# Varying a minibinder against a cyanobacterial Ser-Thr-rich protein

The target is a Ser-Thr-rich glycosyl-phosphatidyl-inositol-anchored membrane family protein from Cyanobacteriota.

Target sequence: MENDKSANLTIEALPDTQPPLVKVISPNGGEILKVGDWVTIMWKSLDNVEIVEHRVRISRQGQNGTFAPIVKGLDGDDMSYDWQVTGPGTSKAVIQVVAFDAAGNRGFDNSDTPFIIQP

Starting binder: HLSPAERRRRKNAKSSRGFLDATLADFKKKGIKGYEKDARELYEKIDQILEGKIDLAHFWNAMKAVVEKFQ

Predicted complex (target, then binder):
Amino acid sequence: MENDKSANLTIEALPDTQPPLVKVISPNGGEILKVGDWVTIMWKSLDNVEIVEHRVRISRQGQNGTFAPIVKGLDGDDMSYDWQVTGPGTSKAVIQVVAFDAAGNRGFDNSDTPFIIQP
Amino acid sequence: HLSPAERRRRKNAKSSRGFLDATLADFKKKGIKGYEKDARELYEKIDQILEGKIDLAHFWNAMKAVVEKFQ
Repeated sequence: MENDKSANLTIEALPDTQPPLVKVISPNGGEILKVGDWVTIMWKSLDNVEIVEHRVRISRQGQNGTFAPIVKGLDGDDMSYDWQVTGPGTSKAVIQVVAFDAAGNRGFDNSDTPFIIQP
Repeated sequence: HLSPAERRRRKNAKSSRGFLDATLADFKKKGIKGYEKDARELYEKIDQILEGKIDLAHFWNAMKAVVEKFQ
């Protein structure tokens, strides 16, 4: 099993060991949202083979807080999710988008900086 | 009427362009400089995806290298 990119080998298909790339587009920091608003969470993702699922999570305690699920089971081709903002309010909200490939590798990205959810 | 292979190439190019555009917008927002040659080369690779000359994995590796270079 070879994962050494410097060797530049061409061989039979191997298990995908490389996580998908993810970039959160919005909310990405500094937004002021209100509980009950409809907002579109947007991201881009790219895998070297195939993304089979996205999940969206939220921390209300900044980048190092606990991430709770917003939605699971989004399609690998989905790049957005229409979210009705839930409470409680916070000044330290961060969105995380997680992408899973067919081999079970995961990649993720967080909002660059926190945003605000007003009650 | 596009073939299945052509449809896949167009889908892969669209996904690659979307991620690249988002990455470059982020570099600009963060004040990162010096990526112009890297960006040009990645856009050229997207054209090569459309032409069937490289696959998505080849682009992905190049894209990842640029992301890591400018972390």

All structures and binding effects described here were predicted by computation, and none was measured.

## 1. S15T + G18D + K64Y

In the binder's first helix, S15 grazed target L46 and G18 grazed target K44; in its third, K64 packed against target L21.

The variant was predicted to bind better and became the working design. D18 packed against target K44 and formed a salt bridge with it, while T15 and Y64 made only light contacts. The new charge pair was a plausible contributor, though no change was tested alone.

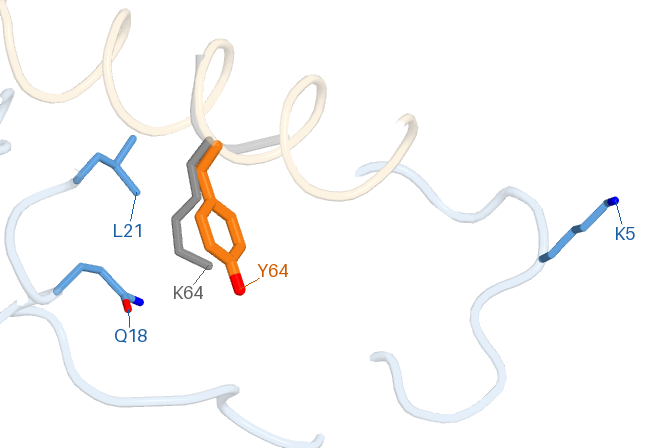
K64Y near target Q18 and L21, with the old side chain gray, the new one orange and target residues blue. The close-ups each come from a single predicted structure, whose polar contacts are dashed; the description keeps to bonds found in a majority of the models.

## 2. D18I + L56I + A57Y

Binder D18 paired with target K44. In the third helix, L56 brushed target residues L46 through V49, and A57 rested on target N48.

Together these changes were expected to reduce affinity sharply, and no reliable pose emerged. Isoleucine could not supply the salt bridge, and tyrosine may have crowded the target loop, but the effects could not be separated.

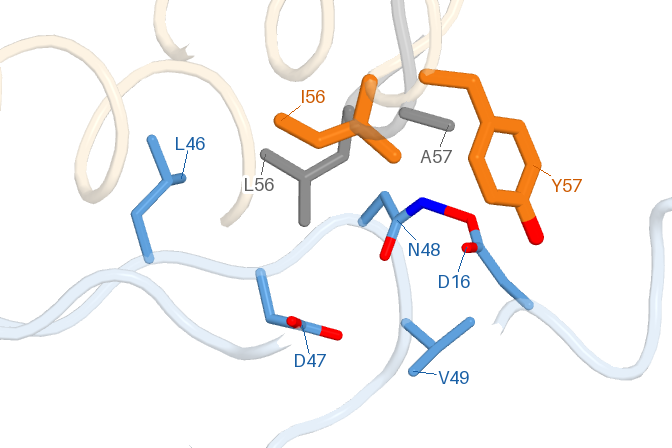
L56I and A57Y beside target L46, D47, N48 and V49.

## 3. A22G

The methyl group of A22, in the binder's first helix, lay against target K44.

Removing it was predicted to be very harmful, leaving the binder's placement uncertain. Glycine probably both sacrificed that packing and loosened the helix.

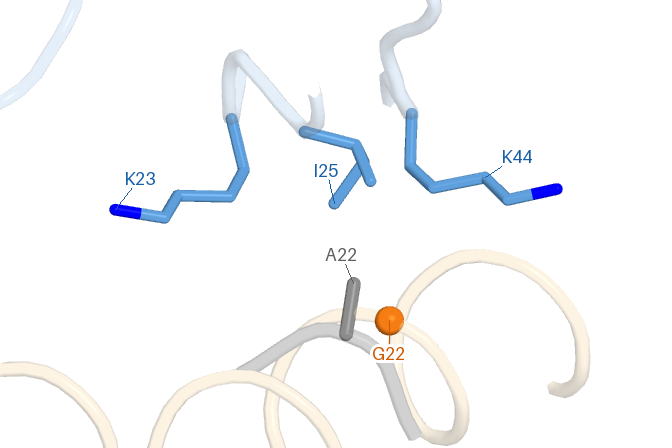
A22G near target K23, I25 and K44.

## 4. S16M + L56Y + A57L

Binder S16 just reached target L46, L56 skimmed the neighboring target loop, and A57 packed against target N48.

This variant was predicted to bind worse. Y56 hydrogen-bonded to the backbone of target D47 and packed on D47 and N48, whereas M16 and L57 made only faint contacts. Binder W60 and V67 also gained contacts, so the interface did not readily explain the decline.

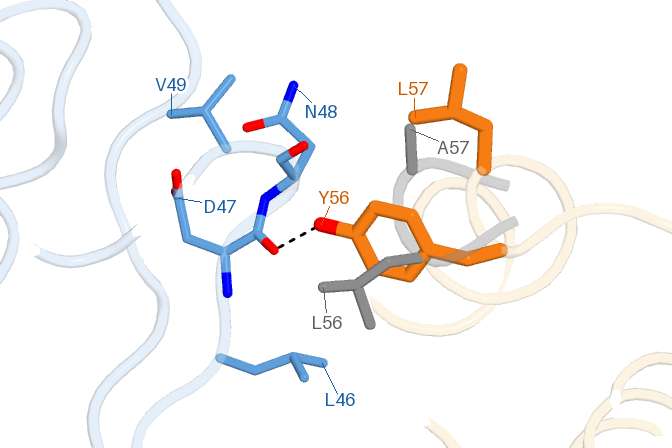
L56Y and A57L beside target L46, D47 and N48.

## 5. A22Y

This change put an aromatic ring where binder A22 met target K44.

It was expected to hurt badly, and the model found no convincing complex. With glycine also disfavored, the site seemed to suit a small, helix-forming side chain.

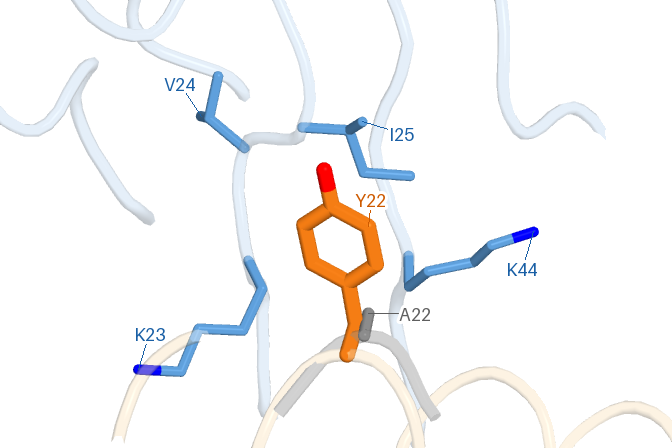
A22Y near target K23, V24, I25 and K44.

## 6. T15K + S16T + L56Y

Binder T15, S16 and L56 all lightly touched target L46, with T15 also reaching target S45.

The combination was predicted to destabilize the complex greatly. K15 and T16 made only glancing contacts, and Y56 again bonded to the target's D47 backbone. Binder A22 lost its packing on target K44, and binder F59 on target L46, suggesting a shifted fit despite new contacts at target Q18.

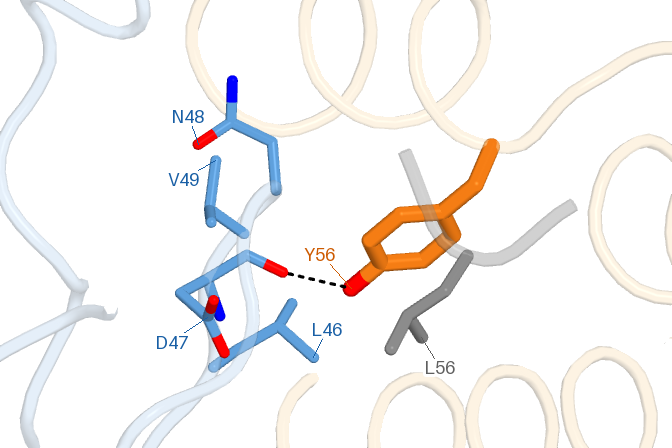
L56Y beside target L46, D47 and N48.

## 7. A22E + L56Q + Y64I

Binder A22 sat against target K44, L56 grazed the loop around target D47, and Y64 grazed target L21.

Much weaker binding was predicted. E22 packed on target I25 and K44 without forming a salt bridge, Q56 bonded to the target's D47 backbone, and I64 packed on target L21. Binder K30 lost its salt bridge to target D112. Enlarging residue 22 may have displaced the helix, though the other changes could also have contributed.

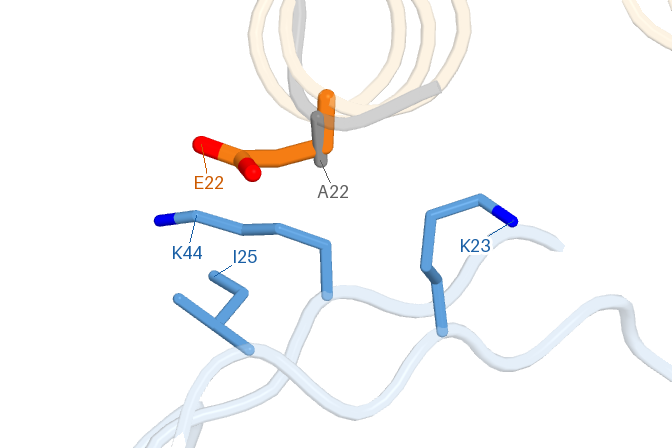
A22E near target K23, I25 and K44.

## 8. K11R

K11, in the binder's first helix, formed a salt bridge with target loop residue D77.

The change was expected to reduce affinity. R11 kept the positive charge but held no lasting target contact, so lysine's geometry apparently suited this pairing better.

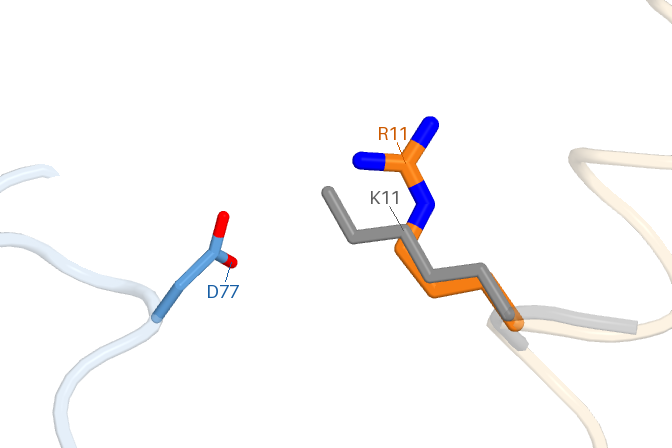
K11R and target D77.

## 9. D26T

Binder D26, further along that helix, packed and formed a salt bridge with target K23, while lying near the like-charged target D112.

Threonine was predicted to bind far worse. It scarcely reached either residue, and two binder neighbors lost contacts: A22 with target K44, and K30 with target D112. The aspartate's attraction to K23 evidently outweighed any repulsion and may have positioned this stretch of helix.

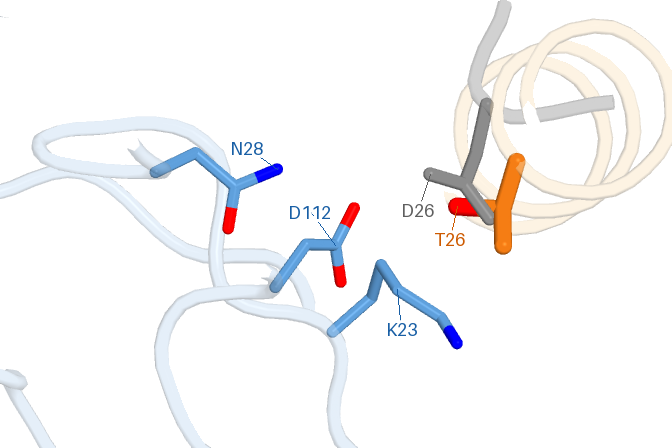
D26T near target K23, N28 and D112.

## 10. F19D

Binder F19, in the first helix, lay across target strand residues L21, V22, K44, S45 and L46.

Aspartate was predicted to be severely harmful, and no dependable pose was found. A short, charged group probably could neither cover this largely nonpolar patch nor tolerate burial there.

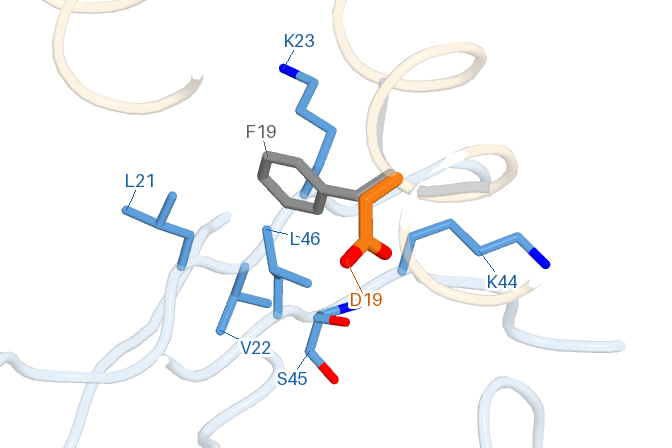
F19D laid onto the earlier design's pose, with target L21, V22, K44, S45 and L46.

## 11. T15R

Binder T15 made only marginal contact with target S45 and L46.

Arginine was expected to enhance affinity and joined the working design. On the target, it hydrogen-bonded to the S45 side chain and the S45 and G76 backbones, formed a salt bridge with D77, and packed on L46 and M79. Binder M63 lost its packing on target L46. Arginine's long reach and multiple hydrogen-bond donors likely built a network that lysine had not formed in variant 6.

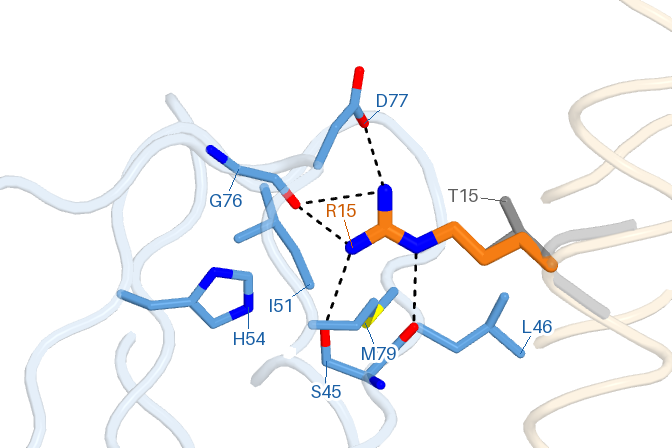
T15R among target S45, L46, G76, D77 and M79.

## 12. W60Y

W60, in the binder's third helix, packed against target Q18, L21, L46, D47 and N48 and hydrogen-bonded to the L46 backbone.

Tyrosine was predicted to stabilize the complex and was carried forward. It kept those packing partners but bonded to the backbone of target P19 instead. Binder M63 and Y64 now packed on target L46 and L21, respectively, while binder R15 stopped packing on L46. The smaller ring may have let the third helix settle more closely.

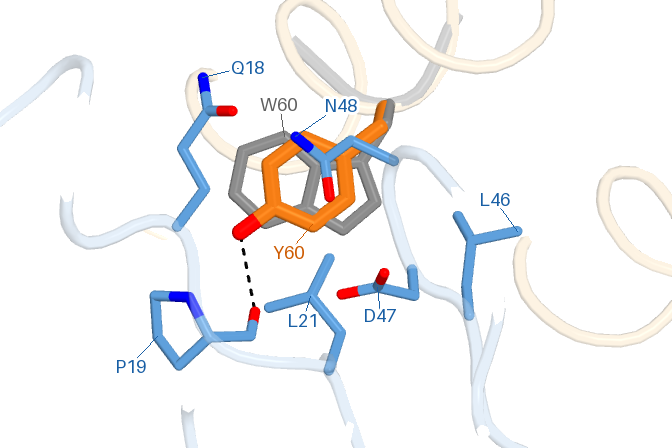
W60Y among target Q18, P19, L21, L46 and N48.

## 13. R15A

Binder R15 engaged target S45, G76, D77 and M79.

Shortening it was expected to hurt. A15 merely brushed target L46, supporting the inference that arginine's polar network mattered.

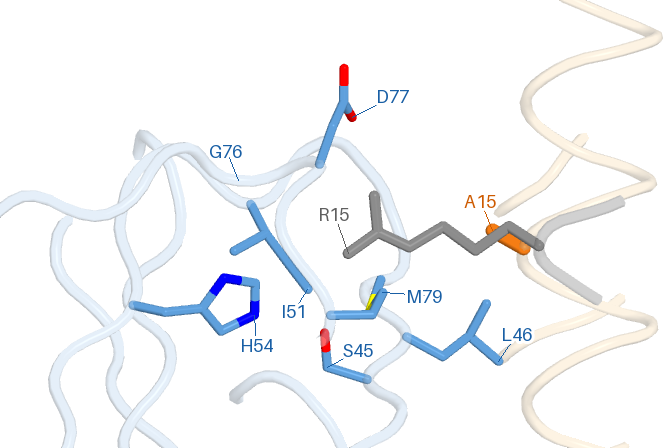
R15A near target S45, L46, G76 and D77.

## 14. D18Q + K30R + A57H

Binder D18 and K30 formed salt bridges with target K44 and D112, respectively, and A57 rested on target N48.

A large drop in affinity was predicted. Q18 of the binder still packed on target K44, but both bridges vanished, and R30 found no stable partner. Those losses probably outweighed H57's new hydrogen bond to target N48.

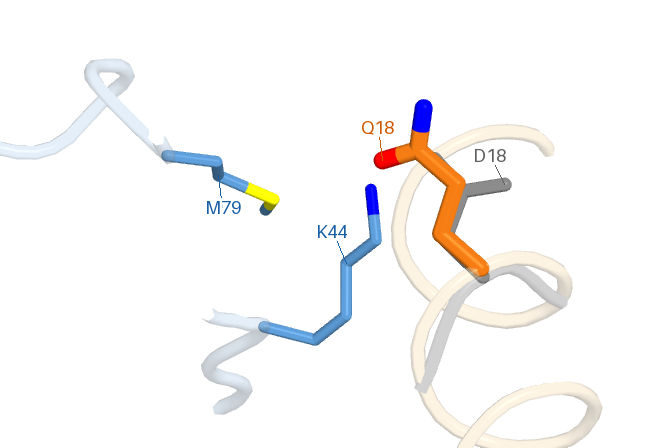
D18Q near target K44 and M79.

## 15. R15N + S16T + K30P

Binder R15 held its polar network, S16 grazed target L46, and K30 paired with target D112.

This variant was predicted to bind much worse. N15 only skimmed target M79, T16 remained peripheral, and P30 had no steady contact. Binder A22 and M63 also lost packing. The missing charge pairs and proline's tendency to break helices were both plausible causes.

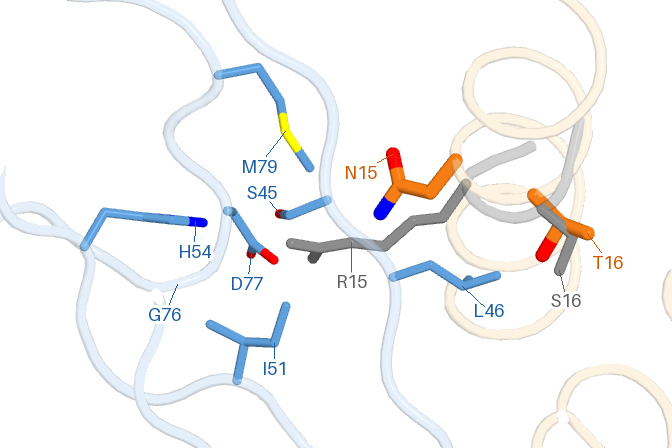
R15N and S16T near target S45, L46, D77 and M79.

## 16. Y64L

Binder Y64, in the third helix, packed against target L21.

Leucine was predicted to be harmless but no improvement, so tyrosine stayed. L64 touched target Q18 and L21 only lightly, suggesting that close packing here mattered little.

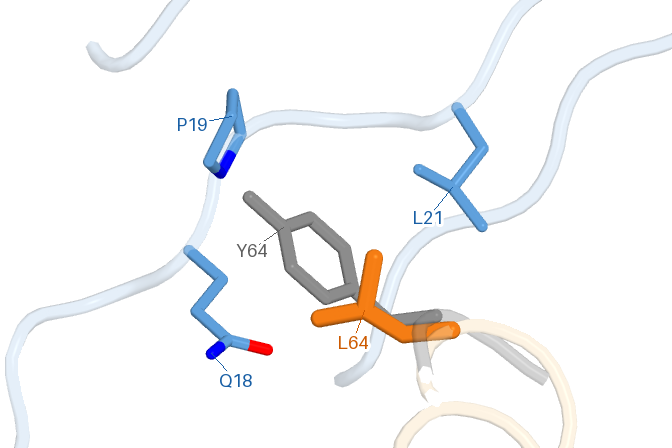
Y64L near target Q18, P19 and L21.

## What the predictions favor

The best design came from variant 12 and differed from the start by S15R + G18D + W60Y + K64Y. It was predicted to bind far better, with a confidently modelled interface.

Final binder: HLSPAERRRRKNAKRSRDFLDATLADFKKKGIKGYEKDARELYEKIDQILEGKIDLAHFYNAMYAVVEKFQ

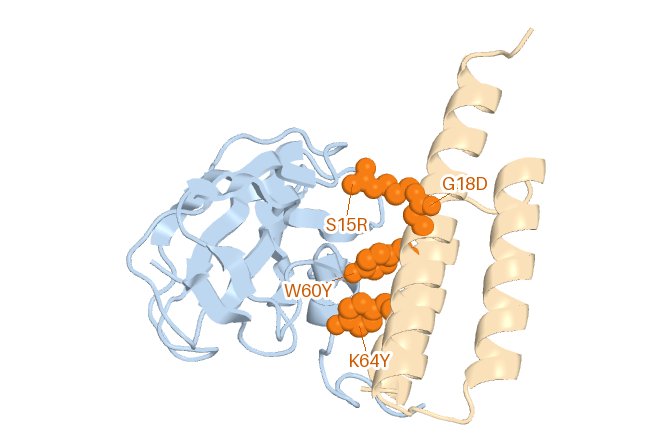
The final complex, with the target pale blue, the binder pale orange and side chains that differ from the start as orange spheres.

The predictions favor aromatic binder residues over the target's L21 and L46: phenylalanine at 19 and tyrosine at 60, supported by F59 and M63. Binder position 22 suits alanine, while 64 accepts tyrosine or leucine.

Around this core, they favor matched charges. Binder K11 and R15 pair with target D77, with R15 also supplying hydrogen bonds, and binder D26 pairs with target K23. Binder D18 and K30 pair with target K44 and D112, although both were changed only in combinations.

They argue against a charge at binder position 19, glycine or bulk at 22, and assuming that lysine and arginine are interchangeable. Variants altering binder 56 or 57 all fared worse, always with other changes present, so extra contacts with the target's D47–N48 loop offered no assurance of better predicted binding.